Nanobody variants against the repressor PuuR: interface notes

The target is PuuR, a bacterial DNA-binding transcriptional repressor, and the binder is a nanobody (VHH). The site is a chemical mixture. Helices present a greasy surface of isoleucine, valine, leucine and alanine, which rewards nonpolar side chains. Around it lie charged side chains and loops with exposed backbone, which need polar partners. A binder has to cover the first without leaving the second unsatisfied. All structures and effects here are computed from modelled interfaces; none has been measured in an experiment.

Target sequence: MIGKTLRDLRRKKGLSLRRLARETDLSHGFICDIEHGRCKPSIATLIVLANYFEVKPEFFLNTTVVNSDHKPELTGTDGQ
Starting nanobody sequence: QVQLQESGGGLVQPGGSLRLSCAASGRTISEYVISWFRQAPGKEREFVAVALWSRGLIFYADSVQGRFTVSRDDAKNTVYLQMNSLKPEDTAVYYCAIDISDPNRGSSIYWGQGTQVTVSA

Folding the sequences together gives this model.
Amino acid sequence: MIGKTLRDLRRKKGLSLRRLARETDLSHGFICDIEHGRCKPSIATLIVLANYFEVKPEFFLNTTVVNSDHKPELTGTDGQ
Amino acid sequence: QVQLQESGGGLVQPGGSLRLSCAASGRTISEYVISWFRQAPGKEREFVAVALWSRGLIFYADSVQGRFTVSRDDAKNTVYLQMNSLKPEDTAVYYCAIDISDPNRGSSIYWGQGTQVTVSA
């Protein structure tokens, strides 16, 4: 999901992977990996991209972070 | 190894204020992004606020913009969420989350146990 969204935003602005990487101070290979679903972007990366594309960060964060891997530690130990 | 402990929740009247704290151990918060999410009963967890201090980027969900403020105290290794002009719609369990980046595995998000905020007339 985030990979397709990132690719769509990048292509809508006519940006190459290399140019996007340069303008966001991210690695070209890292952006490529995100677009292809090979890695999960950090919160920091998501807000850098949201700021660059001038989109609401909550869109990225709700769709990517809420559906992410790590569940709260809500076992019988009260998350300690 | 990283642990987050939220505190500061409680019962407050509409229009009131609360300050939530997220105390971290095991990691120094100045090196990581710590963000706030909330989950109301029967709803999905949603983004509230985040600060990437190194880039001077601070964002809030539209529903809290202008009412909530994120800050930190590096000496206490703690992030705060100041909540003003509270509304019944703000009732939720509030979670802080830390994003631990691993070059080999990508991002992993760790959540605190949450603190209940109830805004009720």
């Amino acid at each position: 999901m985030i990979g397709k969204t990132l690719r769509d935003l990048r292509r809508k602005k006519g940006l190459s992977l290399r140019r996007l990487a340069r303008e966001t101070d991210l690695s070209h290979g890292f952006i490529c990996d995100i677009e292809h679903g090979r890695c999960k972007p950090s919160i920091a990366t998501l807000i850098v991209l949201a700021n660059y594309f001038e989109v609401k960060p909550e869109f990225f964060l709700n769709t990517t972070v809420v559906n992410s891997d790590h569940k709260p530690e809500l076992t019988g130990t009260d998350g300690q | 190894q990283v642990q987050l402990q939220e505190s500061g929740g409680g019962l407050v009247q509409p229009g009131g204020s609360l300050r939530l704290s997220c105390a971290a151990s095991g990691r120094t918060i100045s090196e990581y992004v710590i963000s706030w999410f909330r989950q109301a009963p029967g709803k999905e967890r949603e983004f509230v606020a985040v600060a990437l201090w190194s880039r001077g980027l601070i964002f809030y969900a539209d529903s809290v913009q202008g009412r909530f403020t994120v800050s930190r105290d590096d000496a206490k290794n703690t992030v705060y969420l100041q909540m003003n002009s509270l509304k019944p719609e703000d009732t939720a369990v509030y979670y802080c989350a830390i994003d631990i980046s691993d070059p080999n595995r990508g991002s992993s998000i760790y959540w605190g146990q949450g603190t209940q905020v109830t805004v009720s007339a």

In the starting model, the binder's V33, V50, L52 and I109 cover parts of the target's A44, I43, I47 and V65. Its framework residues F37 and W111 lie against V65, and F47 lies against E58 and L61. At the edge, binder D62 forms a salt bridge with target K56, though target E58, also negative, is close by. In CDR3, the D99 side chain hydrogen-bonds to the backbone of I43, and the S107 backbone pairs with that of K40. This design is the first reference. Each variant is compared with the current reference and replaces it only if it ranks better.

1. Variant I109L, Y110F changes two neighbours near the end of CDR3. Together the mutations are predicted to be harmless, with no real change in rank, and the reference stays. I109 touches target I43 and V65, whereas L109 keeps only I43. Residue 110 has no lasting target contact either way. Leucine is as greasy as isoleucine and similar in size, which probably explains the tolerance.

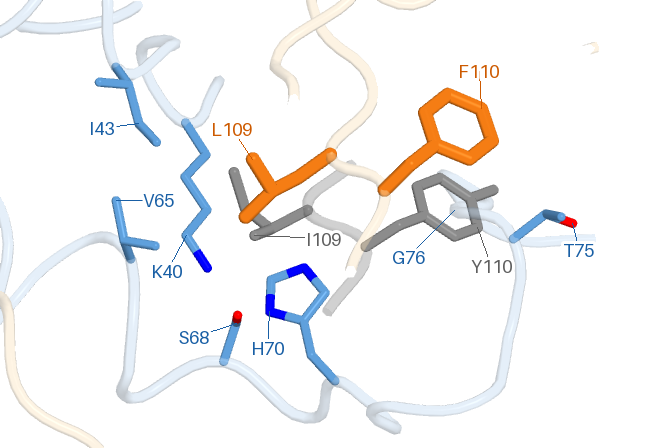
Close-up of I109L and Y110F, old side chains gray and new ones orange, near target residues I43 and V65 in blue. In every panel, a dashed line is a polar contact in that particular model; only those that persist from model to model count as bonds in the text.

2. Variant P103F, S107M changes two CDR3 positions. The pair is predicted to be helpful, and it becomes the reference. P103 has no steady partner, while F103 covers target L26, A44 and V48. M107 keeps the backbone pairing with K40 and adds contact with K40, P41 and V65 to the old one with S42. The R55 side chain loses its hydrogen bond to the T24 backbone. The added nonpolar surface probably outweighs that loss, but the two mutations cannot be credited separately.

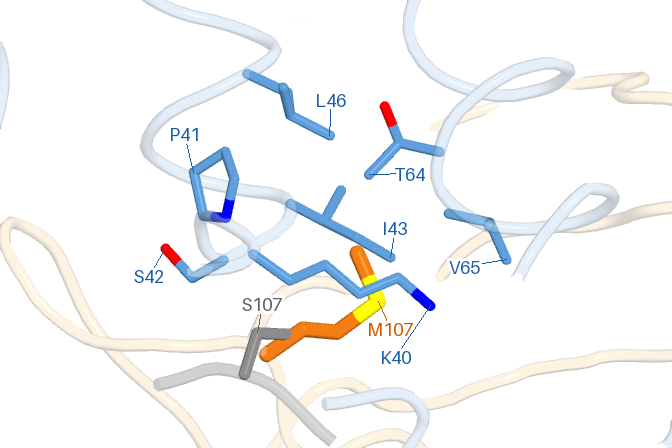
Close-up of S107M beside target residues K40, P41, S42 and V65.

3. Variant I109L repeats one earlier mutation alone, on the new reference. Predicted affinity is essentially unchanged, so I109 stays. Both side chains touch target I43 and V65 only lightly. Swapping two nonpolar side chains of equal size at a lightly used spot would be expected to matter little.

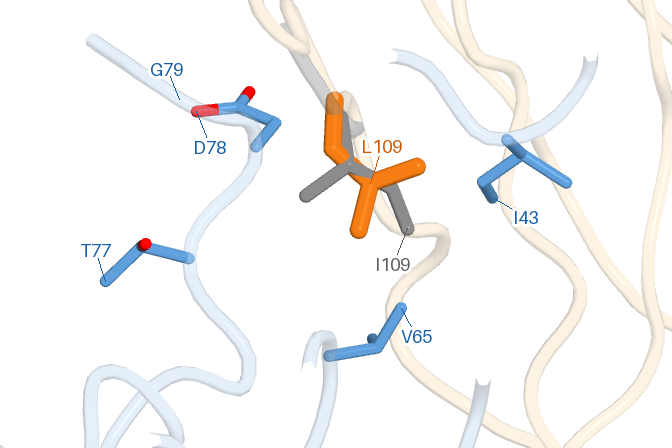
Close-up of I109L with target residues I43 and V65.

4. Variant G106P replaces a CDR3 glycine with proline. It scores above the reference and takes its place. G106 lightly touches target F30, K40, P41 and S42; P106 keeps these light contacts and adds C39. So small a gain in contact hardly explains the result. Proline is much stiffer than glycine, and a better-ordered loop is a plausible reason.

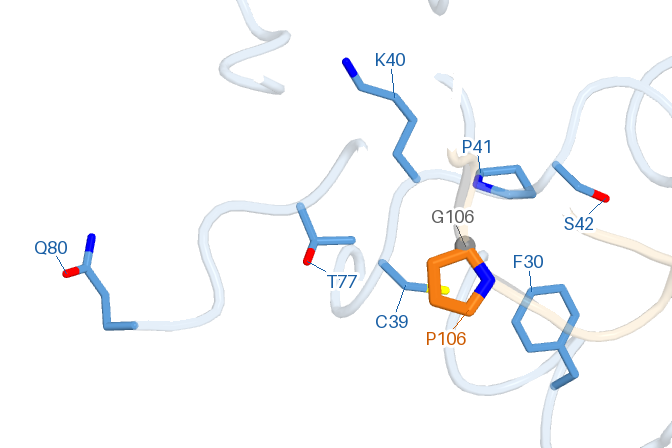
Close-up of G106P near target residues F30, C39, K40, P41 and S42.

5. Variant V50I lengthens a CDR2 side chain by one carbon. It is predicted to bind worse, and V50 is kept. V50 sits against target I47 and L61; I50 holds both and also reaches I43, while the binder's W111 gains contact with H70. More contact comes with a poorer rank, so the contacts do not explain the result. Crowding by the extra carbon is one possibility.

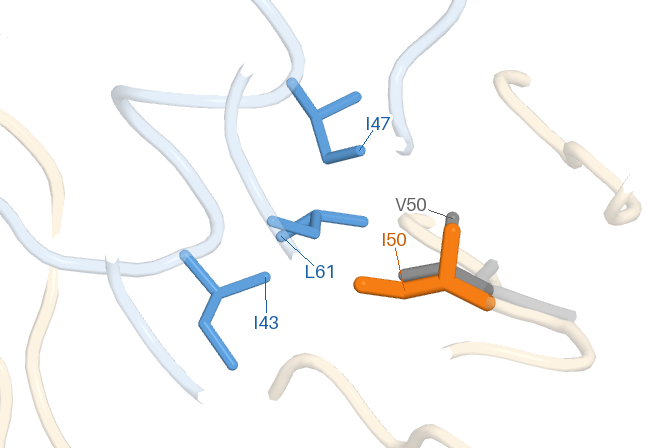
Close-up of V50I with target residues I43, I47 and L61.

6. Variant P106Y puts a large aromatic side chain where the reference has proline. The mutation is predicted to be harmful, and P106 remains. Y106 makes firmer contact with target F30 and C39, but the light touches on K40, P41 and S42 disappear. Tyrosine also lacks proline's stiffness, which may be part of the cost.

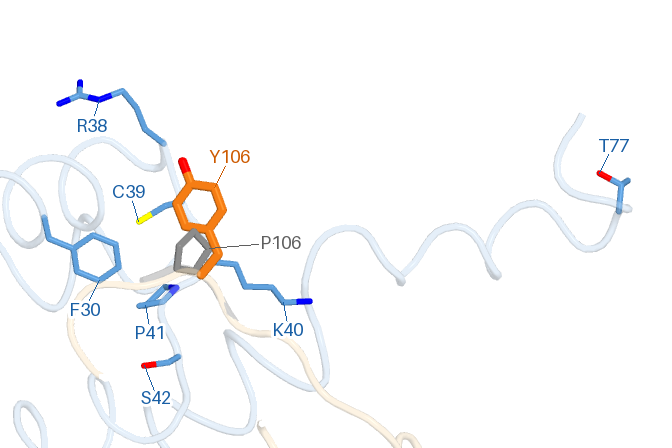
Close-up of P106Y beside target residues F30, C39, K40, P41 and S42.

7. Variant L52D, M107S alters CDR2 and CDR3 together. It ranks worse than the reference, which is retained. L52 rests on target I47, but D52 only grazes I47 and A44. S107 keeps the backbone pairing with K40 yet loses the side-chain contacts of M107 with K40, P41, S42, I43 and V65. Both mutations strip nonpolar cover from a greasy surface, a likely reason for the drop, though their shares are unknown.

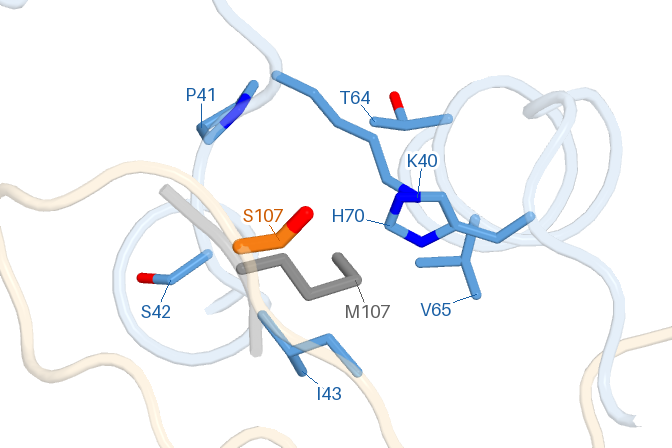
Close-up of M107S near target residues K40, P41, S42, I43 and V65.

8. Variant S35R, S108N changes the end of CDR1 and a CDR3 residue. Predicted affinity falls sharply, and neither mutation is kept. S35 lightly touches target I43, and R35 lightly touches I43 and L61; residue 108 has no steady partner before or after. The whole binding pose moves, however: F37 loses V65 and V66, and the F47 backbone loses its hydrogen bond to N62. A bulky, charged arginine in place of a small serine may cause the shift, but the pair was not separated.

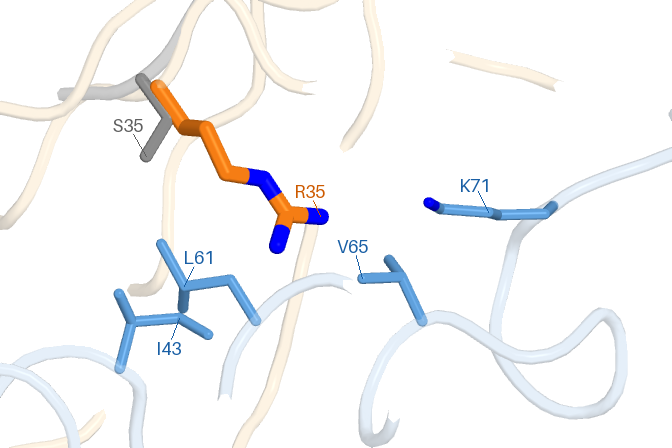
Close-up of S35R with target residues I43, L61 and V65.

9. Variant L52R exchanges a nonpolar CDR2 side chain for a long, positively charged one. It is predicted to bind better and becomes the reference. R52 still lies against target I47, as L52 does. Elsewhere F103 gains D25 and T45, and the R105 backbone gains a hydrogen bond to S42, while V50 and L57 lose I47 and N104 loses S27 packing. Arginine's long carbon chain can probably cover I47 much as leucine does; the contacts do not show which change brings the gain.

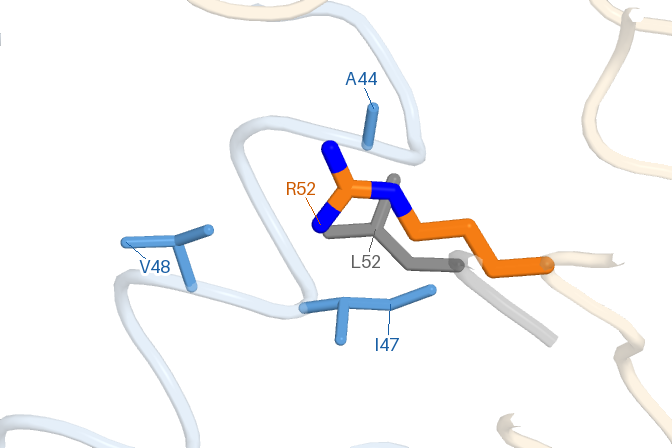
Close-up of L52R near target residues A44, I47 and V48.

10. Variant R52A cuts the same side chain back to a single carbon. It scores below the reference, so R52 stays. R52 rests on target I47, whereas A52 only brushes it. The simplest inference is that alanine is too short to cover this isoleucine.

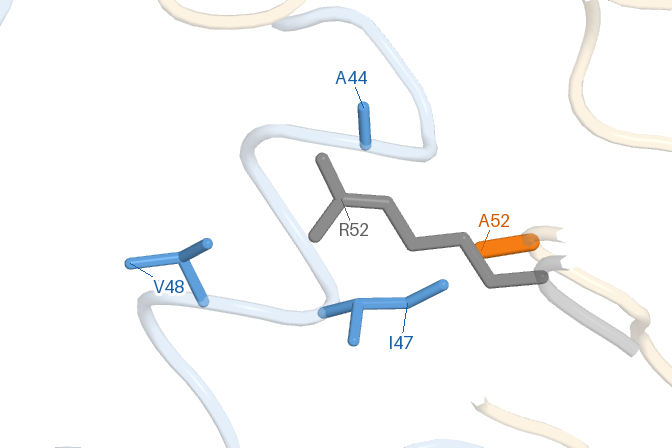
Close-up of R52A near target residues A44, I47 and V48.

11. Variant D102V replaces a CDR3 aspartate with a nonpolar side chain. It is predicted to be very harmful, and D102 is retained. The one recorded contact, a hydrogen bond from the binder's backbone to target S42, is present before and after. The contacts therefore leave the large drop unexplained.

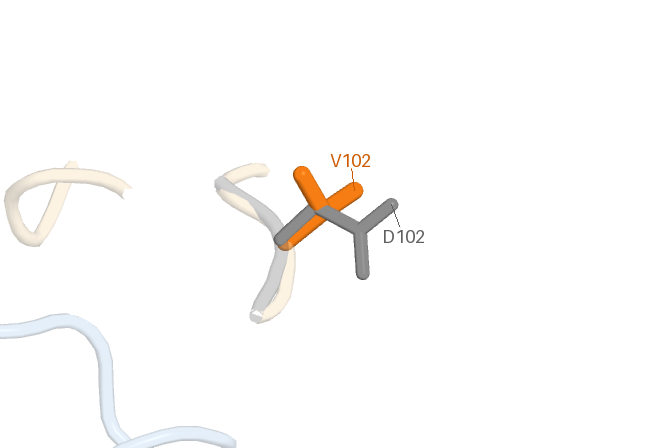
Close-up of D102V, where no target residue is close enough to be drawn.

12. Variant D102E keeps the negative charge at that position but makes the side chain one carbon longer. It ranks far worse than the reference, and D102 stays. The backbone hydrogen bond to S42 again survives; nearby, R52 moves from target I47 to A44 and V50 gains I47. Charge alone evidently does not satisfy the model here, so the compact size of aspartate may matter too, perhaps within the loop itself.

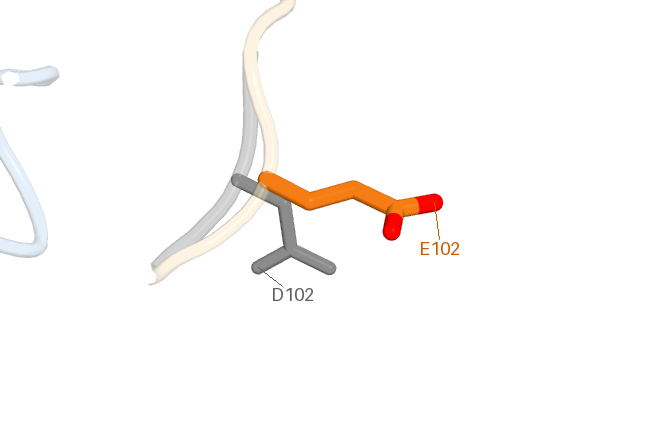
Close-up of D102E, where no target residue is close enough to be drawn.

13. Variant N104L swaps a polar CDR3 side chain for a nonpolar one. Predicted affinity falls by a large margin, and N104 is kept. N104 touches target L26, its side chain hydrogen-bonds to the S27 backbone, and its own backbone bonds to T45. The model gives no reliable position for the variant, so its contacts cannot be read. Leucine's side chain cannot hydrogen-bond, however, so the link to S27 would be lost.

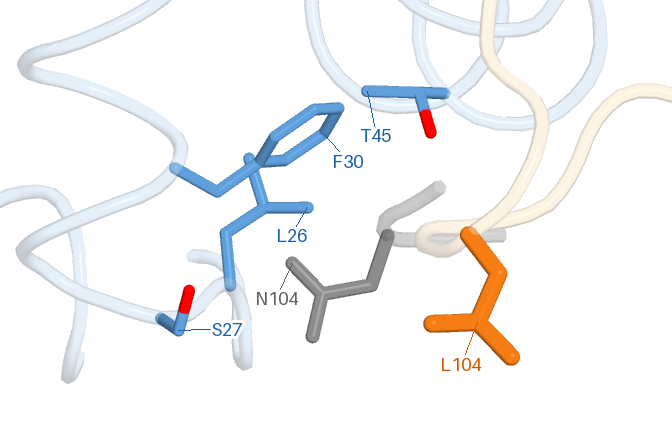
Close-up of N104L, laid onto the earlier design's pose, with target residues L26, S27 and T45.

14. Variant R105T shortens a CDR3 side chain and removes its charge. It is predicted to bind far worse, leaving the reference in place. The R105 backbone makes two hydrogen bonds with target S42, one of them to its backbone; T105 keeps only that one. R52 also loses I47. The missing bond is a likely part of the cost, although it does not obviously account for all of it.

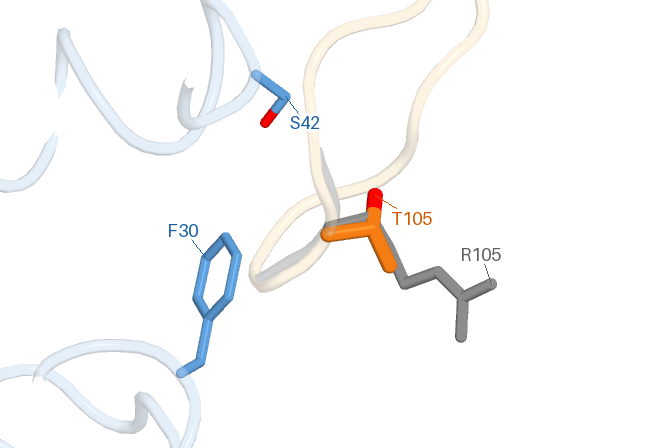
Close-up of R105T with target residues F30 and S42.

15. Variant F59V, R105F pairs a CDR2 mutation with one in CDR3. It scores far below the reference, and neither is adopted. F59 covers target I47 and P57, but V59 reaches only P57. F105 lightly touches K40 and S42, without either backbone hydrogen bond to S42. F103 also loses A44 and T45. Lost hydrogen bonds and lost nonpolar cover may both contribute, and the pair cannot be split.

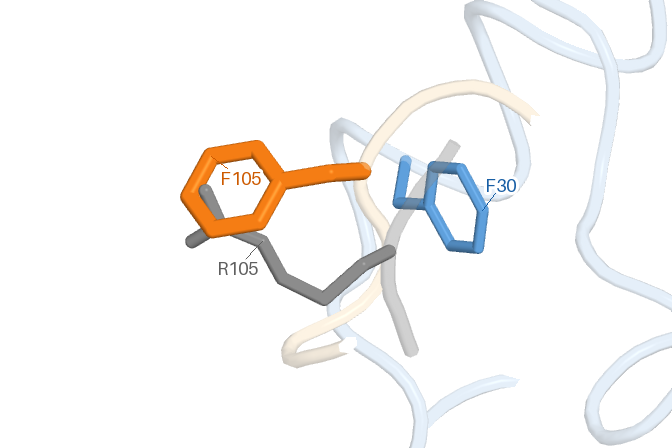
Close-up of R105F near target residue F30.

16. Variant I109Y places a larger, aromatic side chain with a hydroxyl group near the end of CDR3. It is predicted to be very harmful, and I109 stays. I109 lightly touches target I43 and V65; for Y109 the model offers no pose worth trusting, so the new contacts are unknown. Since leucine is tolerated here, tyrosine's greater size is a reasonable suspect.

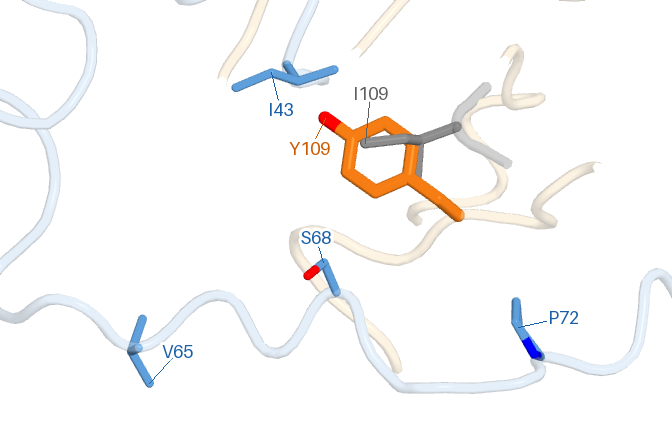
Close-up of I109Y with target residues I43 and V65.

The overall best design is variant 9, which carries L52R, P103F, G106P and S107M. It is predicted to bind far better than the starting nanobody, and its modelled interface is confident.

Final nanobody sequence: QVQLQESGGGLVQPGGSLRLSCAASGRTISEYVISWFRQAPGKEREFVAVARWSRGLIFYADSVQGRFTVSRDDAKNTVYLQMNSLKPEDTAVYYCAIDISDFNRPMSIYWGQGTQVTVSA

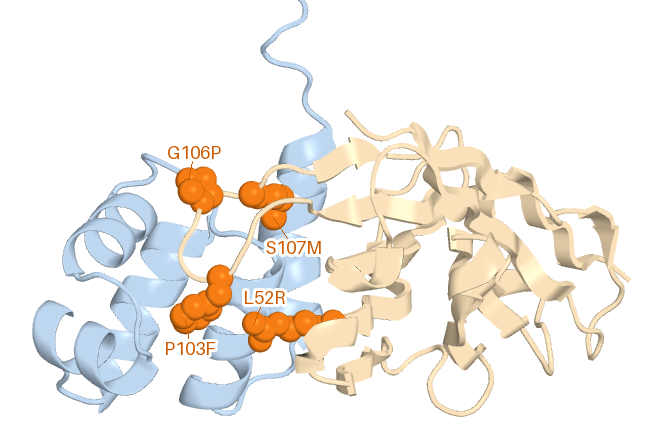
The whole final complex, target pale blue and binder pale orange, with the side chains that differ from the start as orange spheres.

What this target wants, as far as the predictions go, is nonpolar cover over the helices and a precisely kept CDR3. Against A44, V48 and V65 they favor F103 and M107, though these arrived together and their separate worth is unknown. Position 52 needs reach over I47: arginine ranks above leucine, and alanine falls short. Aspartate there also fares badly, but only alongside M107S. At position 50 valine is preferred to the longer isoleucine, and at 109 isoleucine and leucine serve equally while tyrosine does not.

Along the loop at K40 to S42, the predictions favor proline at 106 over both glycine and tyrosine. They also favor keeping D102, N104 and R105. Neither valine nor glutamate replaces D102, for reasons the contacts do not show. N104 should keep a side chain able to hydrogen-bond to S27, and R105 its two backbone bonds with S42. Bulk at position 35 is best avoided, with the caution that S35R was tried only with S108N. The contacts of V33, F37, F47, D62, D99 and W111 persist in the final model, but these residues were never varied, so their importance is inferred from contact alone.